# Substitutions in a minibinder against a sunflower gypsy-type transposase domain protein

The target was the putative transposase (gypsy type) domain-containing protein from Helianthus annuus.

Target sequence: MGFLLEWGAQFPTPNSTALDAPPGYIVLYAAFFRDGNFRLPMMKFTAEVLTNYGLHISQINALGLPRLTHFEFICKANRLEPTFEMFNVFYFVSYTSGFYSFNSRTSGVNPCSSNPPKSLHDWKQKFFYIRRGVIPVDMHYRAESEGVPKVNVSIDFVE

Starting binder sequence: PPHFDLLEYARQALRKLKKKFARRRRRRRRKGVSKEEDEKEVRKDEKLLRKARRVLRRIERRRAEAQ

Co-folded model of the target and the binder:
């Protein structure tokens, strides 16, 4: 978290929701970094996929984000540059409860031998605000906070 | 398993995708959906299958270049 403060991150106050980001700021969830392998600046493949689906990173379910980063890893381990076309052959985007995720088009085909965690404890309650400029300018943000769940930040997360 | 085989994954995914589309088409025909609606869905499915075959050929080519 210390390096995020260097990027202009702000913790929300108690009783704040993801909709309460100050002007010029966006919401990012701590689980993106902890569990989704998301990093700043945004990796090229991640930006390509989100741009092609017309999505902003703040719209992505933290449980779905590892599918992008894991797919990228697998491609590179096989000396292939990952592309949106490759990803979209194996996955499709779906929407549930205010967030988008990536689901396999073929059930039962497992690109990884390990079983990832199926849920993250209260990840929607653990967020911070950060300057919009840390995300590529051509990636449009959720217009007027549409679809963002009105969930208060966890008191324990902000102290 | 100690490492992931992307080529075998892609081959299995393509086989499963073909079976899935065949099952979906049989279900549509049993439900009596219109010929036009069925043909529209078949066109969508074939478009995705062409993309999947193109992706598979790219993976095969990379594998052959590495040997």
């Amino acid at each position: 978290m210390g390096f995020l403060l260097e990027w202009g991150a702000q913790f929300p106050t108690p009783n704040s929701t993801a909709l309460d980001a100050p002007p010029g700021y966006i919401v990012l969830y701590a689980a993106f970094f902890r569990d989704g392998n998301f990093r700043l600046p945004m990796m090229k493949f991640t930006a390509e996929v989100l741009t092609n689906y017309g999505l902003h990173i703040s719209q992505i379910n933290a449980l779905g984000l590892p599918r992008l980063t894991h797919f990228e890893f697998i491609c590179k381990a096989n000396r292939l540059e990952p592309t949106f076309e490759m990803f979209n052959v194996f996955y499709f985007v779906s929407y549930t409860s205010g967030f988008y995720s990536f689901n396999s088009r073929t059930s039962g085909v497992n690109p990884c031998s390990s079983n990832p965690p199926k849920s993250l404890h209260d990840w929607k309650q653990k967020f911070f605000y950060i300057r919009r400029g840390v995300i590529p300018v051509d990636m449009h943000y959720r217009a007027e906070s549409e679809g963002v769940p009105k969930v208060n930040v966890s008191i324990d997360f902000v102290e | 398993p100690p490492h992931f085989d992307l080529l075998e994954y892609a081959r299995q995914a393509l086989r499963k995708l073909k079976k899935k589309f065949a099952r979906r088409r049989r279900r549509r025909r049993r439900k009596g959906v219109s010929k036009e609606e069925d043909e529209k869905e078949v066109r969508k499915d074939e478009k995705l299958l062409r993309k999947a075959r193109r992706v598979l050929r790219r993976i095969e080519r990379r594998r052959a270049e590495a040997q």

Every structure and every effect reported here was predicted computationally rather than measured.

## K20R and R58K

The K20R/R58K mutant seemed, in the prediction, to bind far less strongly than the starting design, which remained the parent sequence. Binder K20 in helix 1 and R58 in helix 2 had hydrogen-bonded to the target backbone at R105 and E81, respectively. R20 made no lasting contact, and K58 only rested against target L80. Keeping the positive charges was evidently not enough to preserve these bonds.

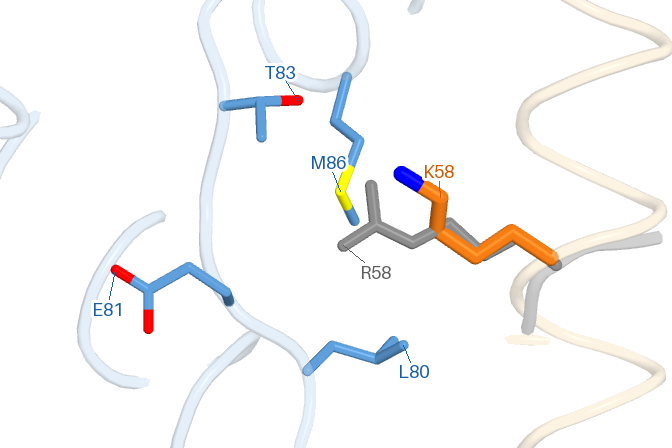
R58K near target L80, E81 and M86, with the old side chain in gray, the new one in orange and target residues in blue. In every panel, a dashed line is a polar contact in that particular model; the text counts only contacts that most of the models share.

## L6Y and R62W

Introduced into the binder, L6Y and R62W severely compromised predicted affinity. Binder L6 in helix 1 had touched target N78, while R62 in helix 2 had lain against target R79 and L80 and hydrogen-bonded to the R79 backbone. The mutant could not be placed reliably on the target, so neither aromatic replacement could be singled out as the cause.

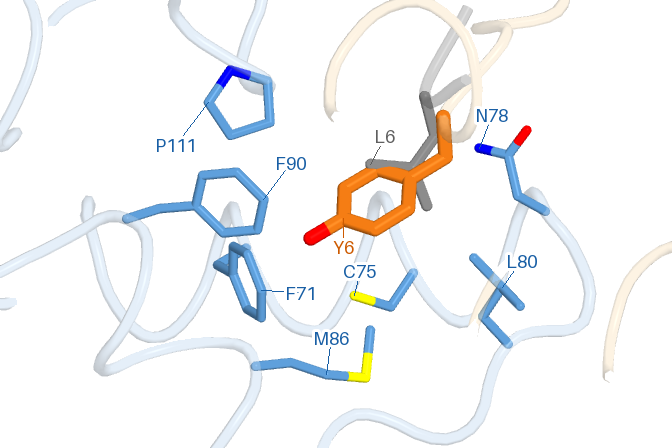
L6Y with target F71, N78, L80 and F90.

## A10T and A66M

As a variant of the parent sequence, A10T/A66M was a stronger predicted binder, and both substitutions were carried forward. T10 in helix 1 kept alanine's contact with target F90. Near the end of helix 2, M66 reached target R79, where alanine had had no stable partner. Binder Y9 also gained target N110, and binder K51 met target E85 and hydrogen-bonded to N88. The longer methionine may have extended the interface, although its effect was not isolated.

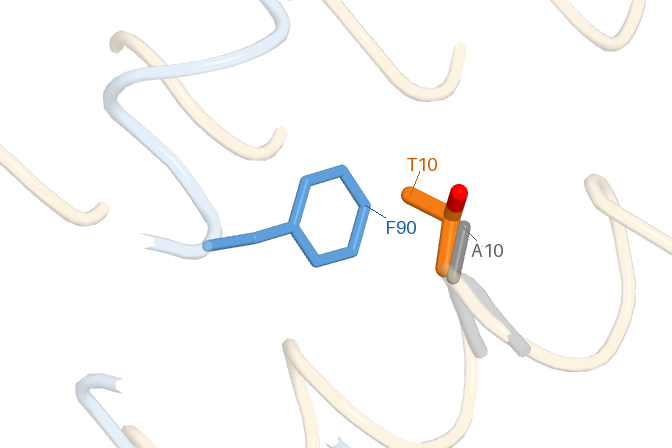
A10T beside target F90.

## K16R and L48F

The model indicated that K16R with L48F weakened the interface. In helix 1, R16 retained lysine's contacts with target T106 and V109 and added a hydrogen bond to the S107 backbone. In helix 2, F48 reached target N88 and V89 as well as leucine's partner, R105. However, binder K51 lost target E85, N88 and V89, suggesting that the ring displaced a neighbor.

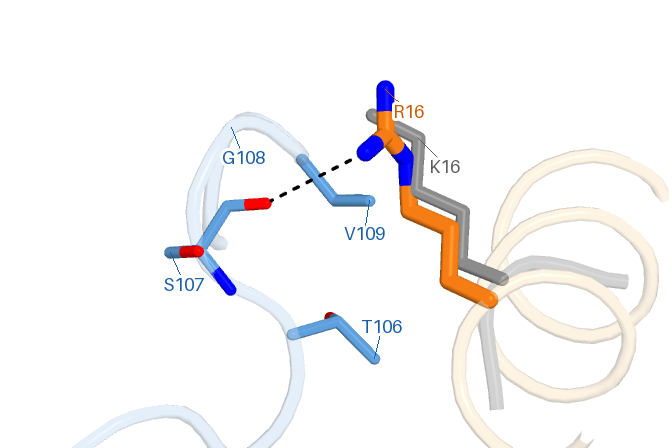
K16R with target T106, S107, G108 and V109.

## K16R and R58K

Predicted binding by the K16R/R58K mutant trailed that of the parent sequence. R16 again bonded to the backbone of target S107 and kept T106, but lost V109. Binder R58 had rested on target M86, whereas K58 only grazed E85, and binder K51 lost its hydrogen bond to target N88. In neither pairing did the added S107 bond bring a net gain.

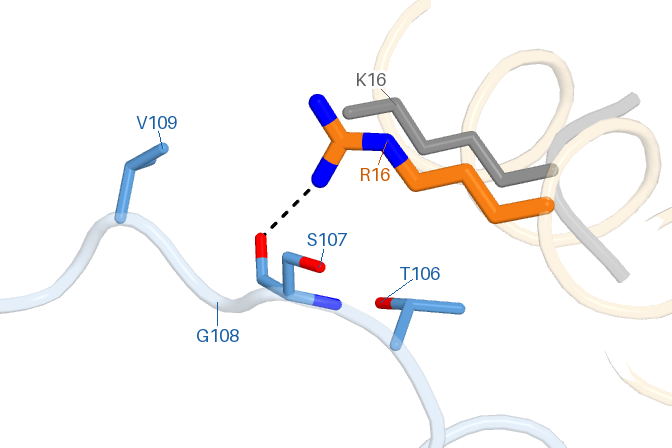
K16R alongside target residues T106 to V109.

## D5H and A13L

The D5H/A13L mutant's predicted affinity rose above that of the parent sequence, which it replaced. In helix 1, A13 had touched only target F90, while L13 spanned V89, F90 and V109. Binder L6 also gained target F90, although binder K51 lost its bond to target N88. Loop position 5 made no stable contact before or after, so leucine's fuller coverage of the hydrophobic patch was the likelier, though unproven, explanation.

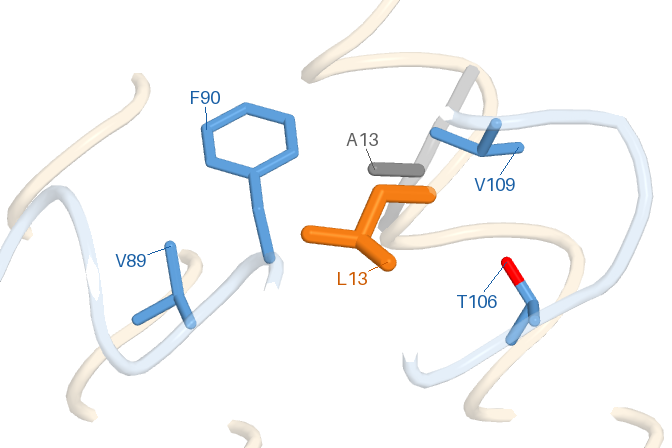
A13L with target V89, F90, T106 and V109.

## L48F and V55L

As modelled, the L48F/V55L mutant appeared to bind much less strongly than the parent sequence. F48 again added target N88 and V89 to R105, and L55 in helix 2 kept target M86 and V89 while exchanging E85 for F90. Binder H3 gained target N78, but binder A52 lost target V89, and binder R58 lost target M86 and its E81 backbone bond. The extra bulk plausibly disturbed the seating of helix 2.

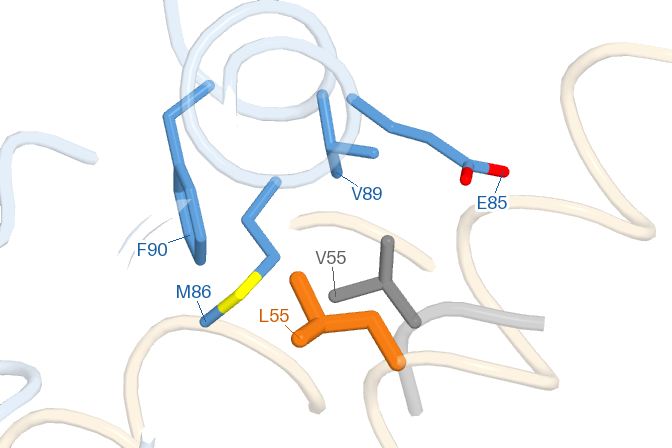
V55L with target E85, M86, V89 and F90.

## L13E and L48S

Together, L13E and L48S gave a sharply reduced computed affinity. Binder L13 had covered target V89, F90 and V109, and binder L48 had leaned on target R105. No dependable bound arrangement emerged for the mutant. Making both leucines polar may have removed too much hydrophobic surface, but the pair did not show which substitution mattered more.

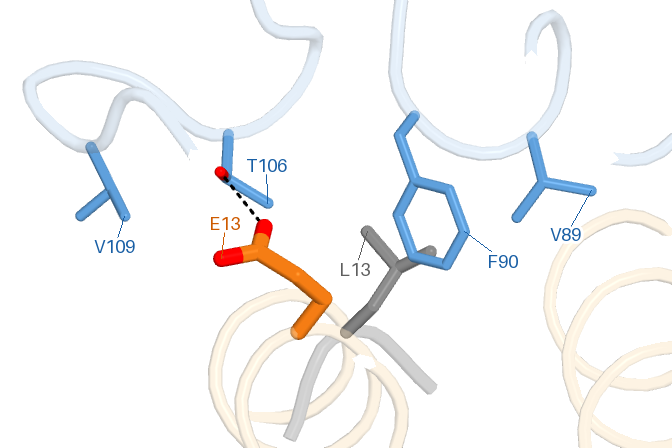
L13E with target V89, F90, T106 and V109.

## L6R and A52I

The L6R/A52I mutant was predicted to be a far weaker binder than the parent sequence. Binder L6 had nestled among target I74, N78, F90 and P111, and A52 in helix 2 had sat against target V89. The mutant's position on the target was uncertain. A charge in a largely nonpolar site and crowding at position 52 were both possible causes.

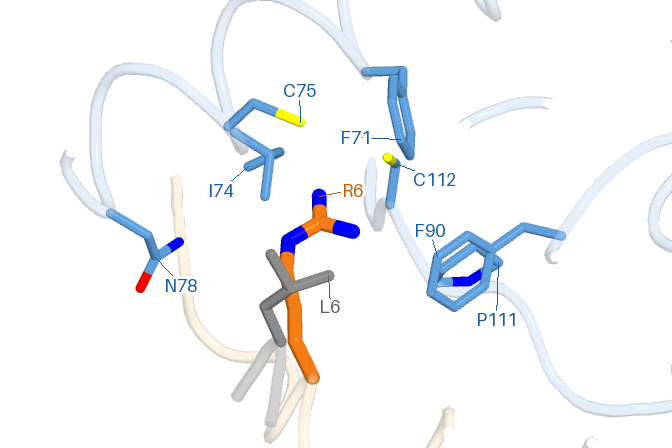
L6R with target I74, N78, F90 and P111.

## K20H and L48Y

According to the model, K20H with L48Y greatly weakened the interface. Y48 kept leucine's contact with target R105 and formed hydrogen bonds to it and to the V89 backbone. H20, however, lost lysine's bond to the target R105 backbone, and binder Y9 and A52 separated from target V109 and V89, respectively. The tyrosine's new bonds apparently did not offset these losses.

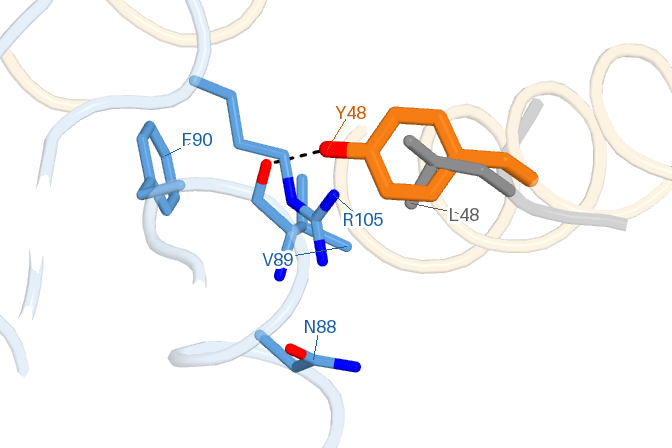
L48Y with target N88, V89, F90 and R105.

## Q12L and K51A

Computed binding by the Q12L/K51A mutant surpassed that of the parent sequence, and both substitutions were retained. L12 in helix 1 touched target V109, as glutamine had, but offered it a nonpolar partner. In helix 2, K51 had only brushed target E85, N88 and V89, whereas A51 settled against E85. Binder K16 lost target V109. Better hydrophobic matching or a closer approach of helix 2 could have accounted for the gain.

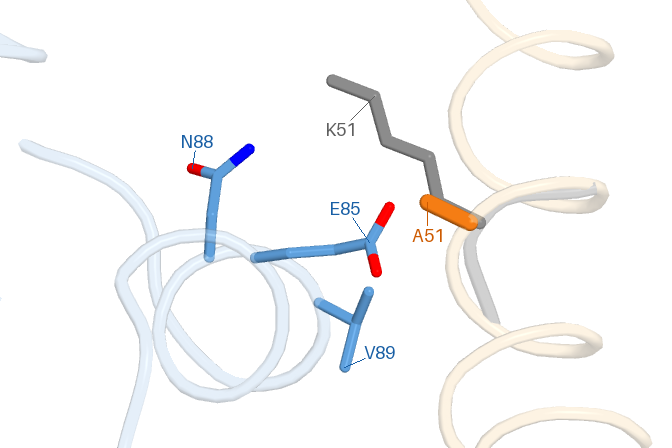
K51A with target E85, N88 and V89.

## Y9N and T10W

The Y9N/T10W mutant's expected affinity sank far below that of the parent sequence. Y9 in helix 1 had lain along target V109, N110 and P111, while N9 scarcely reached V109. W10 extended beyond target F90 to F71, M86 and V89. Binder L13 and K16 gained contacts, but binder L6 lost target I74 and F90, and binder V55 lost target V89. Loss of the tyrosine ring and crowding by tryptophan may both have contributed.

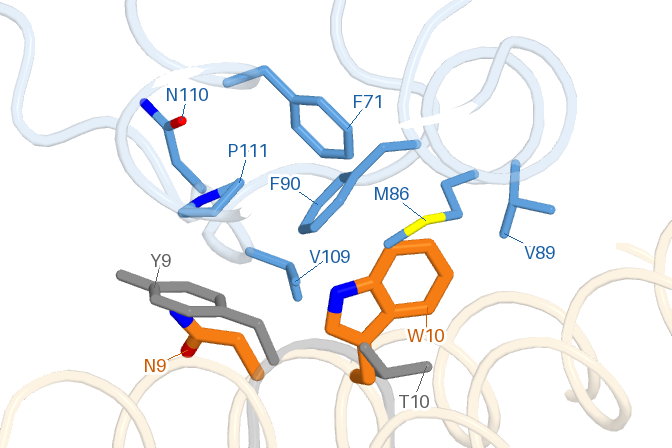
Y9N and T10W with target F71, M86, F90, V109 and P111.

## T10I and I59V

In the prediction, the T10I/I59V mutant seemed to bind about as strongly as the parent sequence, and it was not adopted. I10 touched target F90 as threonine had, and V59 in helix 2 firmed up a marginal contact with target L80. Binder Y9 gained target F90 while binder L6 lost target I74. The threonine hydroxyl thus appeared dispensable.

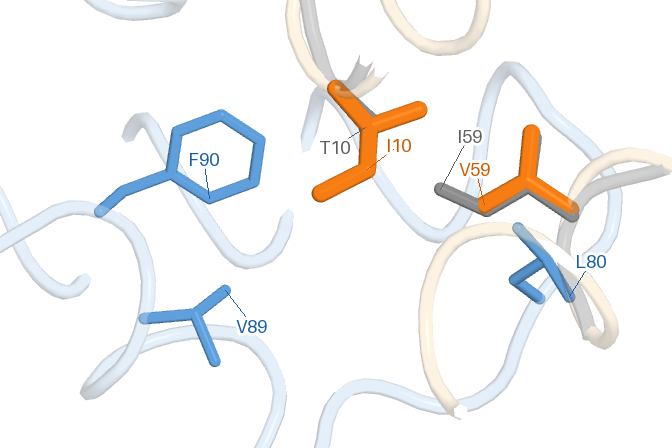
T10I and I59V with target L80, V89 and F90.

## L6H and R62K

Placed in the binder, L6H and R62K greatly lowered modelled affinity. Of leucine's target partners I74, N78 and F90, H6 kept only I74. K62 preserved arginine's contacts with target R79 and L80, including the backbone hydrogen bond, although binder R58 lost L80 and binder M66 lost R79. Poorer packing at position 6 was a plausible cause, but loosening around position 62 could not be excluded.

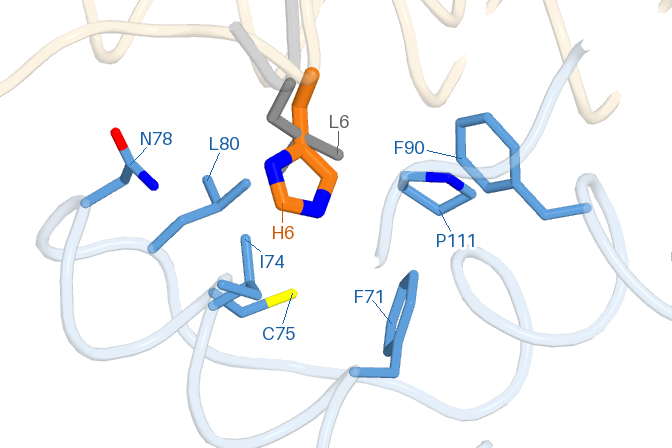
L6H with target I74, N78 and F90.

## Y9F and A51F

As a variant of the parent sequence, Y9F/A51F was a much weaker predicted binder. Binder Y9 had contacted target V109, N110 and P111, and binder A51 had abutted target E85. The mutant yielded no trustworthy complex from which to read new contacts. Fitting a ring into alanine's space was the more drastic change and may have obstructed helix 2.

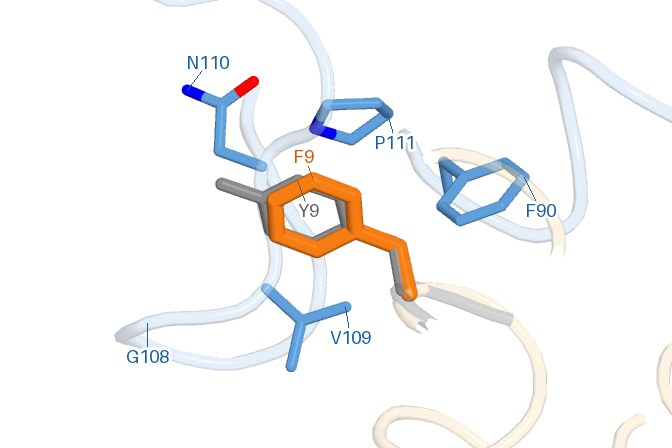
Y9F with target F90, V109, N110 and P111.

## L13E and R58I

The model suggested that L13E with R58I left interface strength about the same, and the parent sequence was kept. E13 preserved leucine's contacts with target V89, F90 and V109 and added a hydrogen bond to T106. I58 kept target M86 but lost L80 and the E81 backbone bond, and binder L48 lost target V89. Glutamate could therefore be accommodated here, which pointed to L48S, or the different sequence context, in the earlier L13E/L48S decline.

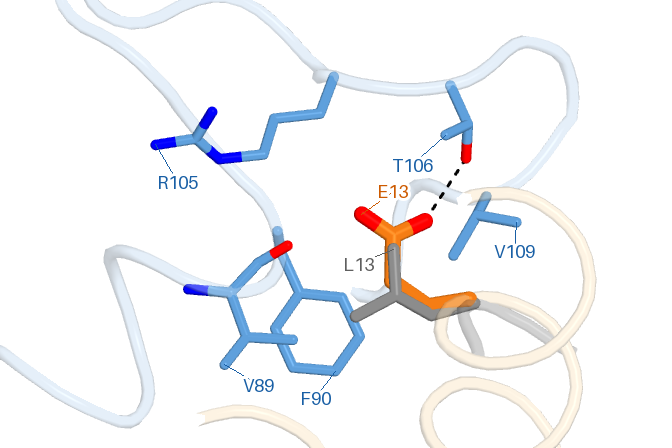
L13E with target V89, F90, R105, T106 and V109.

## Y9W and R58S

Predicted binding by the Y9W/R58S mutant resembled that of the parent sequence, which stayed in place. W9 held target V109, N110 and P111 and added F90, while S58 gave up all of arginine's contacts. Binder L6 shifted from target I74 and N78 to F71 and L80, binder H5 picked up N78, and binder K16 lost target T106. Either R58 contributed little or the larger ring compensated for its loss.

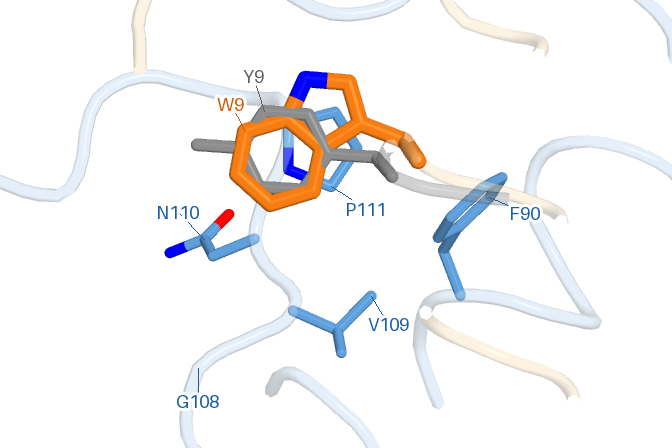
Y9W with target F90, V109, N110 and P111.

## Y9F and L48A

The Y9F/L48A mutant's computed affinity fell below that of the parent sequence. F9 reproduced tyrosine's contacts with target V109, N110 and P111, but A48 no longer reached target V89 or R105. Binder A51 and A52 also lost target E85 and V89, respectively, although binder L13 gained target T106. The losses clustered in helix 2, making the shortened side chain at position 48 the likelier cause.

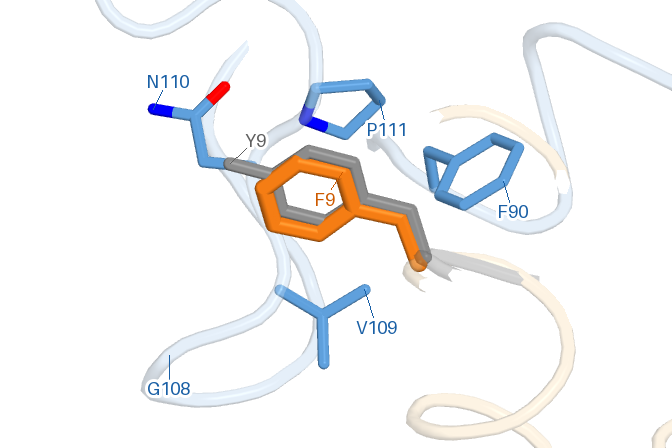
Y9F alongside target F90 and G108 to P111.

## The design with D5H, A10T, Q12L, A13L, K51A and A66M

The best design combined A10T/A66M, D5H/A13L and Q12L/K51A. It was predicted to bind far more strongly than the starting design, and its interface was modelled with confidence.

Final binder sequence: PPHFHLLEYTRLLLRKLKKKFARRRRRRRRKGVSKEEDEKEVRKDEKLLRAARRVLRRIERRRAEMQ

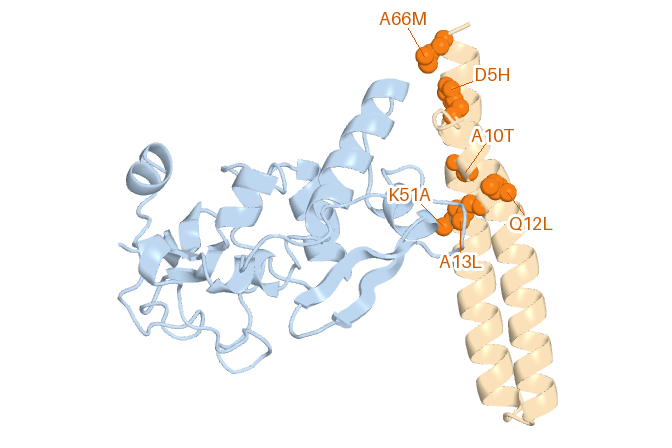
The final complex, with the target in pale blue, the binder in pale orange and side chains that differ from the start as orange spheres.

## What the predictions favored

The predictions favored hydrophobic coverage of target V89, F90 and V109. On binder helix 1, this meant leucine at position 6, an aromatic ring at 9 along target V109 to P111, threonine or isoleucine at 10, and leucines at 12 and 13, although glutamate at 13 was tolerated in one pairing. On helix 2, it meant leucine at 48 and small side chains at 51, 52 and 55, close against target E85, M86 and V89.

Around this core, the favored design used long side chains. Binder K16, K20 and R62 hydrogen-bonded to the target backbone at S107, R105 and R79, respectively, binder R54 formed a salt bridge with target E85, and binder M66 lay against target R79. Binder R58 could give way to isoleucine or serine in the pairings tested, although both mutants with lysine there fared worse.

Because substitutions came in pairs, what to avoid remained an inference. The predictions disfavored mutants with charged or aromatic residues at binder position 6, a small polar residue at 9, much greater bulk at 10, larger hydrophobic side chains at 51, 52 or 55, either aromatic or small residues at 48, or replacements for K16, K20 or R62, even those that kept the charge.